# Designing a nanobody against a SleB domain-containing cell wall hydrolase

Target, a cell wall hydrolase SleB domain-containing protein from Eubacteriales: MHLLAHVVYGEARGEDYIGKVAVAAVVLNRVKSPHFPNTIKEVIYQPGAFTCVDDGQINLKPDHEAYLAAADAILGKDPTKGCLFYMNPRTATSRWMRKRISADNATVIGNHVFVP

Starting nanobody: QVQLQESGGGLVQPGGSLRLSCAASGSTSSIIKTGWYRQAPGKQRELVAAIGSDDSTYYADSVKGRFTISRDNAKNTVYLQMNSLKPEDTAVYYCTANVLLLDDPYWGQGTQVTVSS

The predicted pose of the binder on its target:
Amino acid sequence: MHLLAHVVYGEARGEDYIGKVAVAAVVLNRVKSPHFPNTIKEVIYQPGAFTCVDDGQINLKPDHEAYLAAADAILGKDPTKGCLFYMNPRTATSRWMRKRISADNATVIGNHVFVP
Amino acid sequence: QVQLQESGGGLVQPGGSLRLSCAASGSTSSIIKTGWYRQAPGKQRELVAAIGSDDSTYYADSVKGRFTISRDNAKNTVYLQMNSLKPEDTAVYYCTANVLLLDDPYWGQGTQVTVSS
């Protein structure tokens, strides 16, 4: 719970509530996937997985909304319908991610694009 | 609490097939991922196959194309169909179940698979 709320805050504190739930849901979708580690901690700390780990924003104290969004995701709310990746299209430099966005499988929520 | 019971192990000739079963009981709705590990004598335990809650699957390179993981939700049972068995597949096979927010999976007691002439 606490670590998930920290990632939500570090990655999505500027998003509206549904965008916060969406980021939390991606973390949990990875934990549920057989291609990712089995725990929230391992998923969050995969090298290069989340910018807030690399820049230290994960250590900021989350607000109330970040905790609520994490709790909703744990209870099964998933605005992304199972997506495993997201990016901000204005700042993303990954060629691999841009290819993924161009398919019919992307979902836009707030400032992020979510893909399977 | 979740309890796991493996079955279906045994002795088989090279090239043969076995189907392992992992029956789950208890709080089975809390399971988010099920996997099969194996451990040969003197070796580390290795992940062989896994199935996620969305039925997506993972296979180790050593078993791809020969093993198939599947699930029957009505029976709370996960299967490992093992075809074209080789002597190097000889191991104790363990079923595991992961629950969200728990760091340690539940483990079955294991079932022996022996591939030998």
């Amino acid at each position: 719970m606490h670590l998930l709320a920290h990632v939500v805050y570090g990655e999505a504190r500027g998003e509206d509530y549904i965008g916060k739930v969406a980021v939390a849901a991606v973390v949990l979708n990875r934990v549920k996937s057989p291609h990712f580690p089995n725990t929230i901690k391992e998923v969050i700390y995969q090298p290069g997985a989340f910018t807030c780990v690399d820049d230290g924003q994960i250590n900021l104290k989350p607000d109330h909304e970040a905790y609520l969004a994490a709790a909703d995701a744990i209870l099964g709310k998933d605005p992304t319908k199972g997506c495993l990746f997201y990016m901000n299209p204005r700042t993303a430099t990954s060629r691999w991610m841009r290819k993924r966005i161009s398919a019919d499988n992307a979902t836009v929520i707030g400032n992020h694009v979510f893909v399977p | 609490q979740v309890q796991l019971q493996e079955s279906g192990g045994g002795l088989v000739q090279p090239g043969g097939s076995l189907r392992l079963s992992c029956a789950a009981s208890g709080s089975t709705s809390s399971i988010i991922k099920t996997g099969w590990y194996r451990q040969a004598p003197g070796k580390q335990r290795e992940l062989v196959a896994a199935i996620g809650s969305d039925d997506s699957t993972y296979y180790a390179d050593s078993v791809k194309g020969r093993f198939t993981i599947s699930r029957d939700n009505a029976k709370n049972t996960v299967y490992l169909q093992m075809n074209s068995l080789k002597p190097e597949d000889t191991a104790v096979y363990y079923c595991t179940a992961n629950v969200l927010l728990l760091d340690d999976p539940y483990w079955g007691q294991g079932t022996q698979v022996t591939v030998s002439s």

The site comprises the target's loop from Ser33 to Thr39 and its helical residues Leu28, Arg30, Val31, Lys32, Ile40 and Ile74. Every structure and outcome here is computed, and none is measured.

Each trial alters the nanobody and is compared with the working design, the best so far. Numbering is sequential along each chain, without an antibody scheme.

## S56W and Y58W

Problem: In CDR2, Ser56 rests on target Pro34, and Tyr58 on Pro34 and His35. Would tryptophan at both make a stronger or weaker candidate?

Solution: Weaker, the prediction suggests. No reliable pose emerges, perhaps because the bulky rings crowd the target loop.

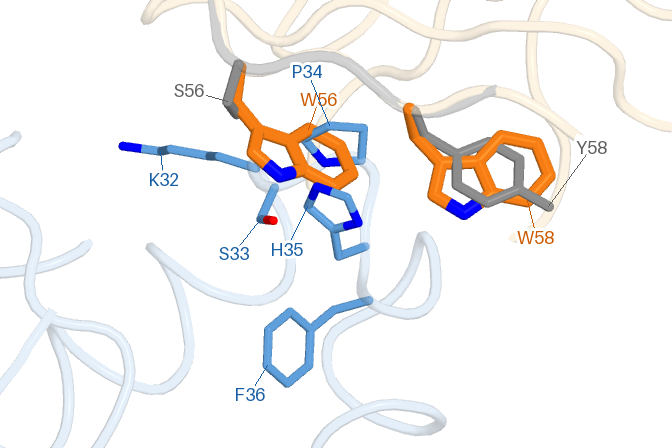
S56W and Y58W overlaid on the earlier pose near target Pro34 and His35, with old side chains gray, new ones orange and target residues blue. Dashes in these pictures mark polar contacts in a single prediction; the description keeps to bonds found in a majority of the models.

## S53A, N98T and L102M

Problem: Ser53 in CDR2 grazes target Lys32; in CDR3, Asn98 lies against target Asn38 and Leu102 brushes Thr39. Do these substitutions compromise recognition?

Solution: No, predicted recognition improves greatly, and this becomes the working design. Thr98 adds a hydrogen bond to target Asn38, Ala53 makes no lasting contact, and Met102 stays peripheral. Binder Lys33 trades packing on target Lys32 for Asn38, and Leu100 gains target Val31. The new bond plausibly helps, though no substitution is tested alone.

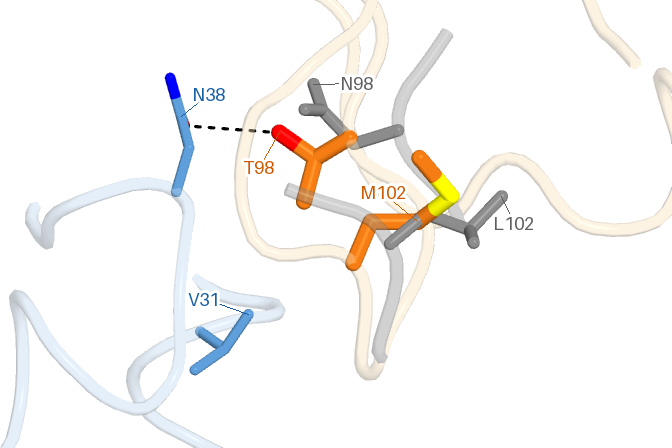
N98T and L102M with target Val31 and Asn38.

## G52A, T98N and M102L

Problem: Gly52 in CDR2 skims target Lys32 and Pro34, Thr98 bonds to Asn38, and Met102 brushes Thr39. Does this variant lose or gain affinity?

Solution: It loses much predicted affinity, and its placement becomes uncertain. Asn98 and Leu102 both suited the starting pose, so crowding by alanine's methyl group may compound the loss of threonine.

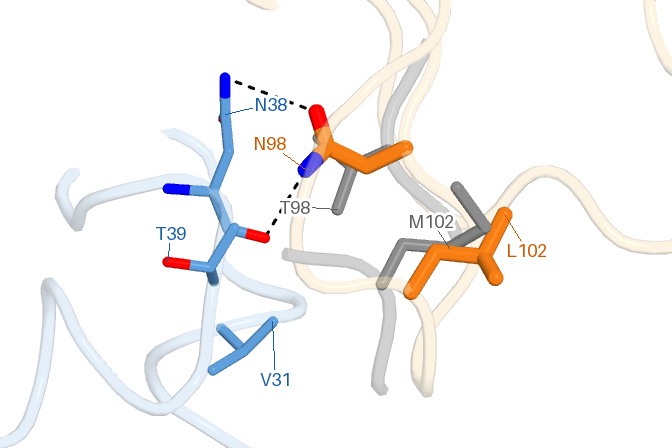
T98N and M102L with target Val31, Asn38 and Thr39.

## I32R, K33Y and L101K

Problem: In CDR1, Ile32 contacts target Val31 and Lys32, while Lys33 hydrogen-bonds to the target's Asn38 and the backbone of Val31, Ser33, Phe36 and Pro37. Leu101 in CDR3 meets target Ile74. Is binding lost with these substitutions?

Solution: Yes, predicted binding declines steeply, leaving no dependable pose. Tyrosine probably cannot replace an amino group surrounded by backbone carbonyls, and the other substitutions put charge at greasy contacts.

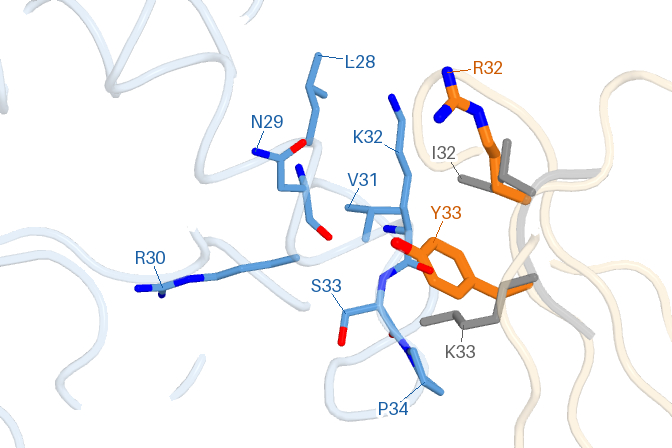
K33Y and I32R overlaid on the earlier pose beside target residues Leu28 through Pro34.

## I32V

Problem: Binder Ile32 sits against target Val31 and Lys32. In which direction does the smaller valine push binding?

Solution: Upward in the model, and Val32 joins the working design. It keeps only target Lys32, and binder Leu100 loses target Leu28. The contacts do not explain the gain.

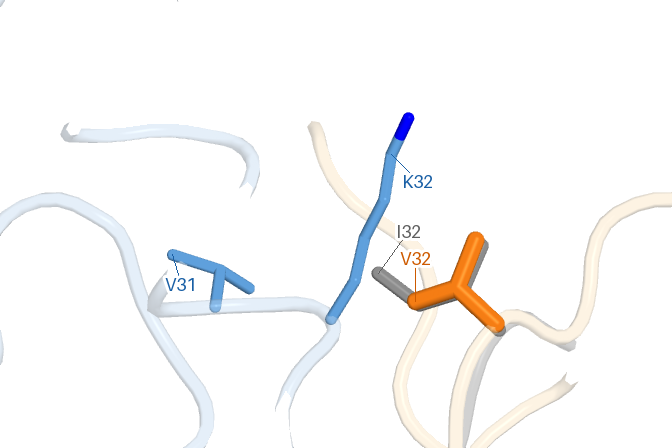
I32V beside target Val31 and Lys32.

## T57W, L101P and P105S

Problem: Thr57 in CDR2 makes a backbone hydrogen bond to target His35; in CDR3, Leu101 touches target Ile74 and Pro105 touches Asn38. Is this variant a stronger or weaker candidate?

Solution: Weaker, by prediction. Trp57 keeps the bond and Pro101 still reaches Ile74, but Ser105 only grazes Asn38. Removing one proline and adding another may reshape CDR3.

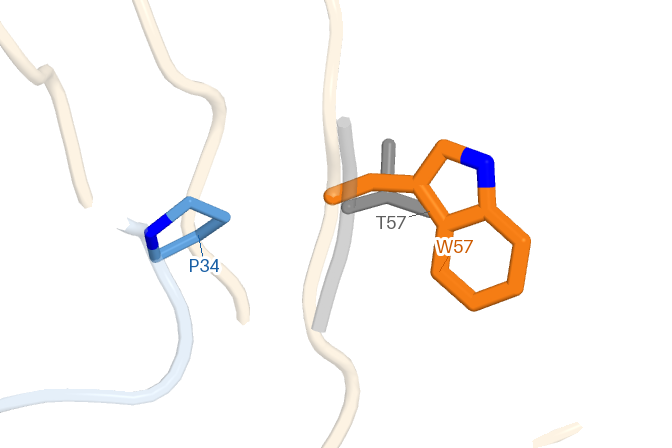
T57W near target Pro34.

## G52S, S56R and Y58I

Problem: Gly52 skims target Lys32 and Pro34, Ser56 rests on Pro34, and Tyr58 covers Pro34 and His35. Do these substitutions compromise recognition?

Solution: Yes, modelled recognition suffers. Ser52 and Ile58 keep the old partners and Arg56 adds target Ser33, but binder Thr57 loses its bond to His35, suggesting that CDR2 shifts.

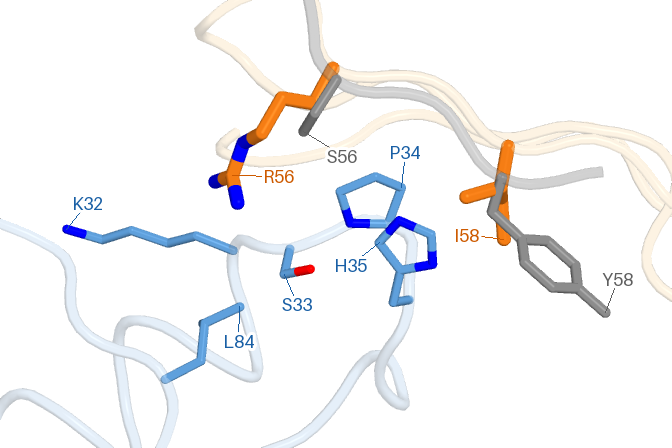
Y58I and S56R near target Ser33, Pro34 and His35.

## D55G

Problem: Asp55 in CDR2 has no stable contact with the target. Does glycine lose or gain affinity?

Solution: Neither; predicted affinity is about the same, and Asp55 stays. Gly55 also makes no lasting contact, so the charge seems to matter little here.

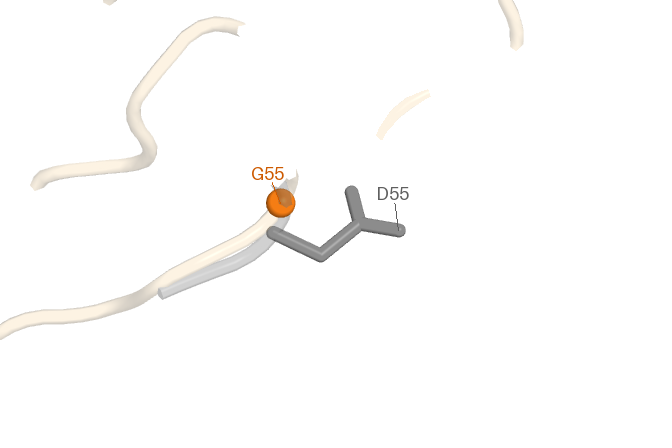
D55G, with no target residue near enough to draw.

## L101Y

Problem: Leu101 leans on target Ile74. Is binding lost with tyrosine?

Solution: Yes, computed binding declines. Tyr101 still meets Ile74, but a flat ring with a polar tip probably fits this aliphatic partner less well.

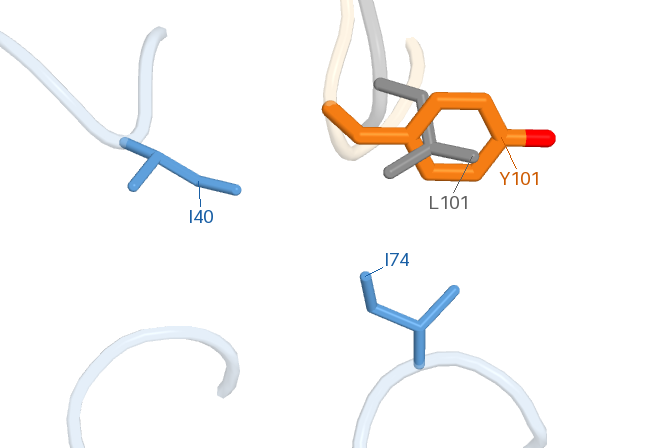
L101Y beside target Ile40 and Ile74.

## Y58F and L101S

Problem: Tyr58 covers target Pro34 and His35, and Leu101 covers Ile74. Which way do these substitutions push binding?

Solution: Sharply downward in the prediction, with no convincing pose. Phenylalanine removes only a hydroxyl, so serine's loss of hydrophobic surface is the likelier cause, though the two are not separated.

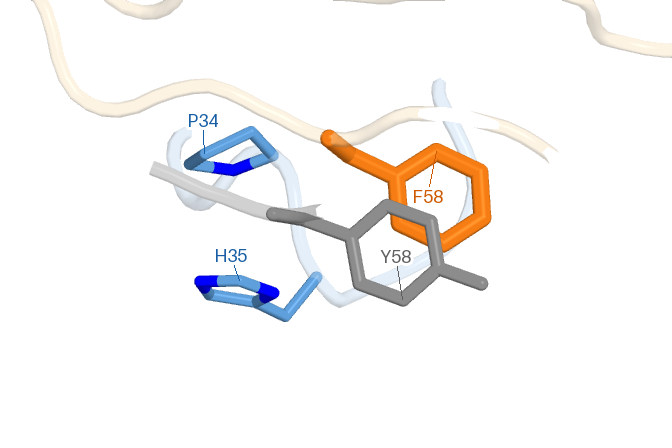
Y58F beside target Pro34 and His35.

## S56P, T57I and Y58E

Problem: Ser56 touches target Pro34, Thr57 bonds to His35, and Tyr58 lies against both. Would this variant be a stronger or weaker candidate?

Solution: Far weaker, the model indicates. Pro56 and Glu58 keep the old partners, and Glu58 adds a hydrogen bond to His35, but Ile57 loses the backbone bond. The new bond apparently cannot make up for a missing ring and an altered loop.

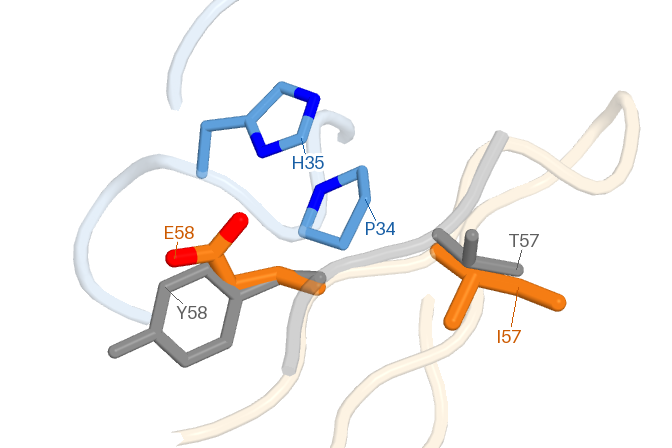
Y58E and T57I beside target Pro34 and His35.

## V32W and T57Y

Problem: Val32 contacts target Lys32, and Thr57 bonds to His35. Do aromatic replacements compromise recognition?

Solution: Yes, severely in the prediction, which finds no trustworthy pose. Position 57 has already held tryptophan with its bond intact, so bulk at binder position 32 is the likelier problem.

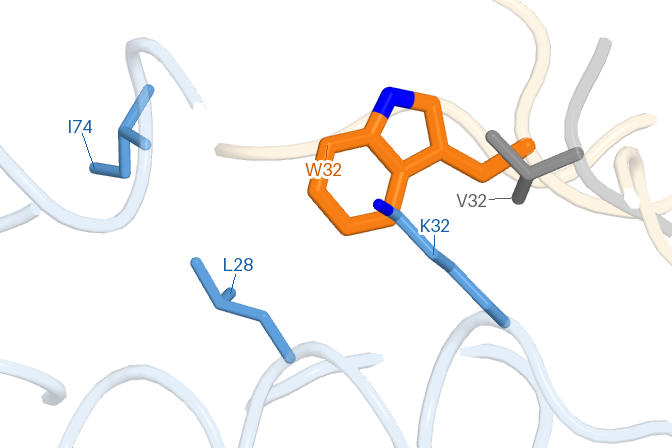
V32W near target Leu28, Lys32 and Ile74.

## K33R, S56F and D104Y

Problem: Lys33 bonds to the target's backbone and Asn38, Ser56 touches Pro34, and Asp104 in CDR3 brushes Thr39. Does this variant lose or gain affinity?

Solution: Predicted affinity falls heavily, and the pose is unresolved. Arginine keeps the charge, but its broad tip may not fit where lysine does. The added rings could also contribute.

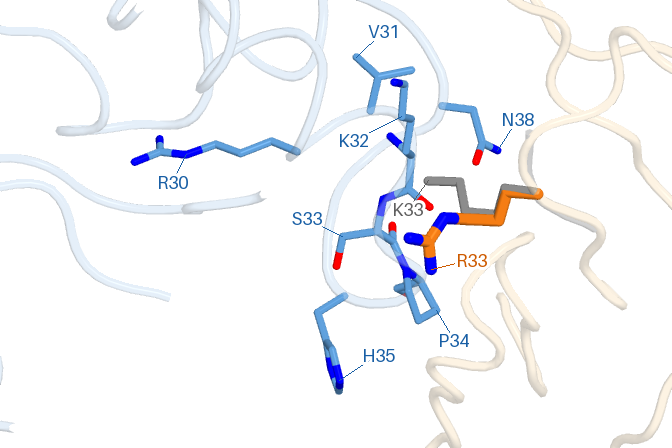
K33R overlaid on the earlier pose near target Val31, Ser33 and Asn38.

## A50L, T98E and P105Q

Problem: Ala50 in CDR2 abuts target Pro34, while Thr98 and Pro105 contact Asn38. Is binding lost with these substitutions?

Solution: Yes, modelled binding drops greatly, without a credible pose. All the replacements are longer and may overfill a close-fitting interface.

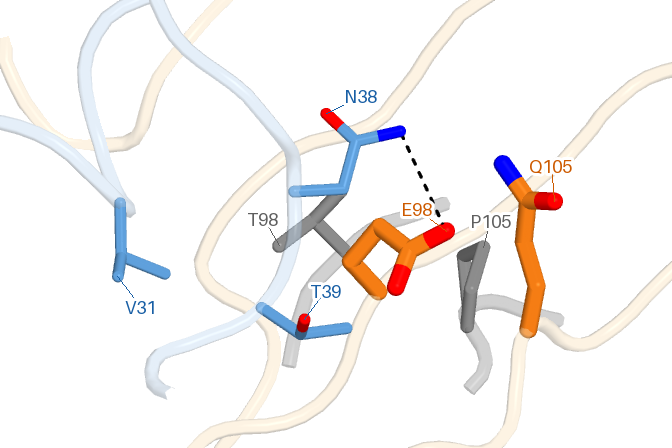
T98E and P105Q with target Val31, Asn38 and Thr39.

## S56R and T98F

Problem: Ser56 rests on target Pro34, and Thr98 bonds to Asn38. In which direction does this pair push binding?

Solution: Far downward, as computed. Arg56 adds target Leu84, and binder Lys33 and Leu100 regain target Lys32 and Leu28, respectively. However, Phe98 touches Asn38 without hydrogen bonding, and binder Lys33 and Pro105 stop packing there. The disruption around Asn38 probably outweighs the additions.

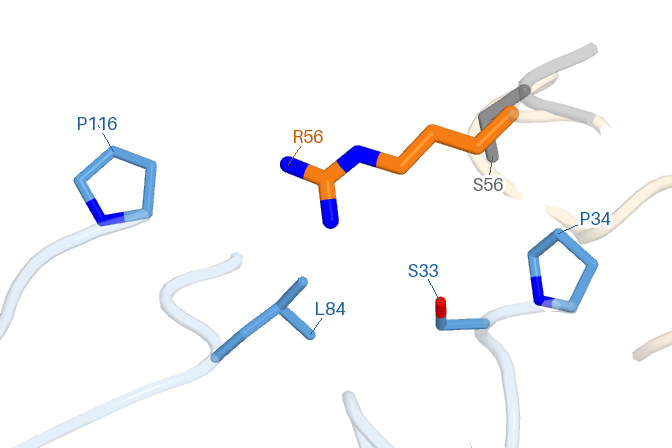
S56R near target Ser33, Pro34, Leu84 and Pro116.

## M102L and D104S

Problem: Met102 and Asp104 each graze target Thr39. Would this variant be a stronger or weaker candidate?

Solution: Stronger, the prediction suggests, and it becomes the working design. Leu102 and Ser104 touch Thr39 just as lightly, so the contacts leave the improvement unexplained.

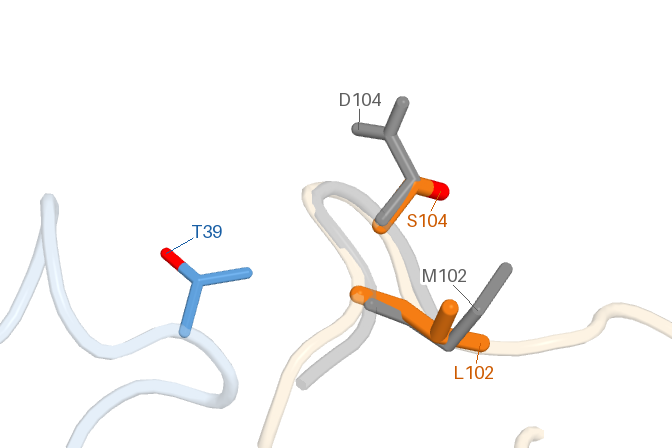
M102L and D104S near target Thr39.

## The resulting design

The best design overall: QVQLQESGGGLVQPGGSLRLSCAASGSTSSIVKTGWYRQAPGKQRELVAAIGADDSTYYADSVKGRFTISRDNAKNTVYLQMNSLKPEDTAVYYCTATVLLLDSPYWGQGTQVTVSS

It carries I32V, S53A, N98T and D104S, with Leu102 restored. Its modelled interface is confident, and its predicted binding is far better than the starting nanobody's.

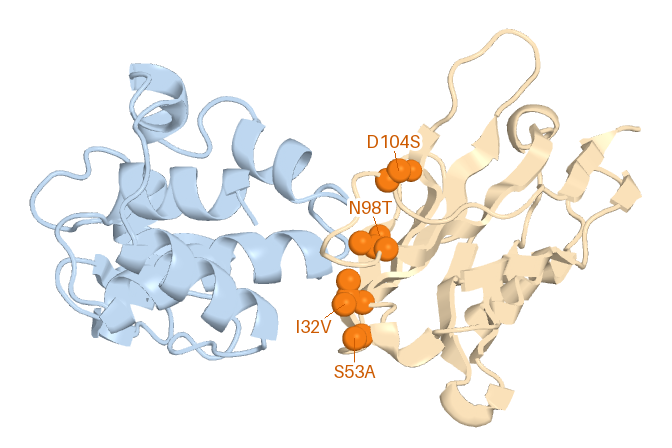
The final complex, with the target pale blue, the binder pale orange and side chains that differ from the start as orange spheres.

## What this target wants

The predictions favor a close fit around the target's loop. Binder Lys33 supplies an amino group to its backbone and to Asn38. Target Asn38 also hydrogen-bonds with the small, polar Thr98 and framework Tyr37, and rests against Pro105. Around target Pro34 and His35, the favored arrangement is small residues at binder positions 50, 52 and 56, Tyr58's ring, and Thr57's backbone bond.

Aliphatic side chains complete the modelled interface: Val32 on target Lys32, Leu100 on target Val31 and Lys32, and Leu101 on target Ile74.

The predictions discourage tyrosine at binder position 101. With less certainty, since these substitutions come in groups, they also discourage replacing Lys33, making position 101 polar, or adding bulk at 32, 50, 56 or 98. Extra contacts appear to offer little when the existing hydrogen bonds to target His35 or Asn38 are lost.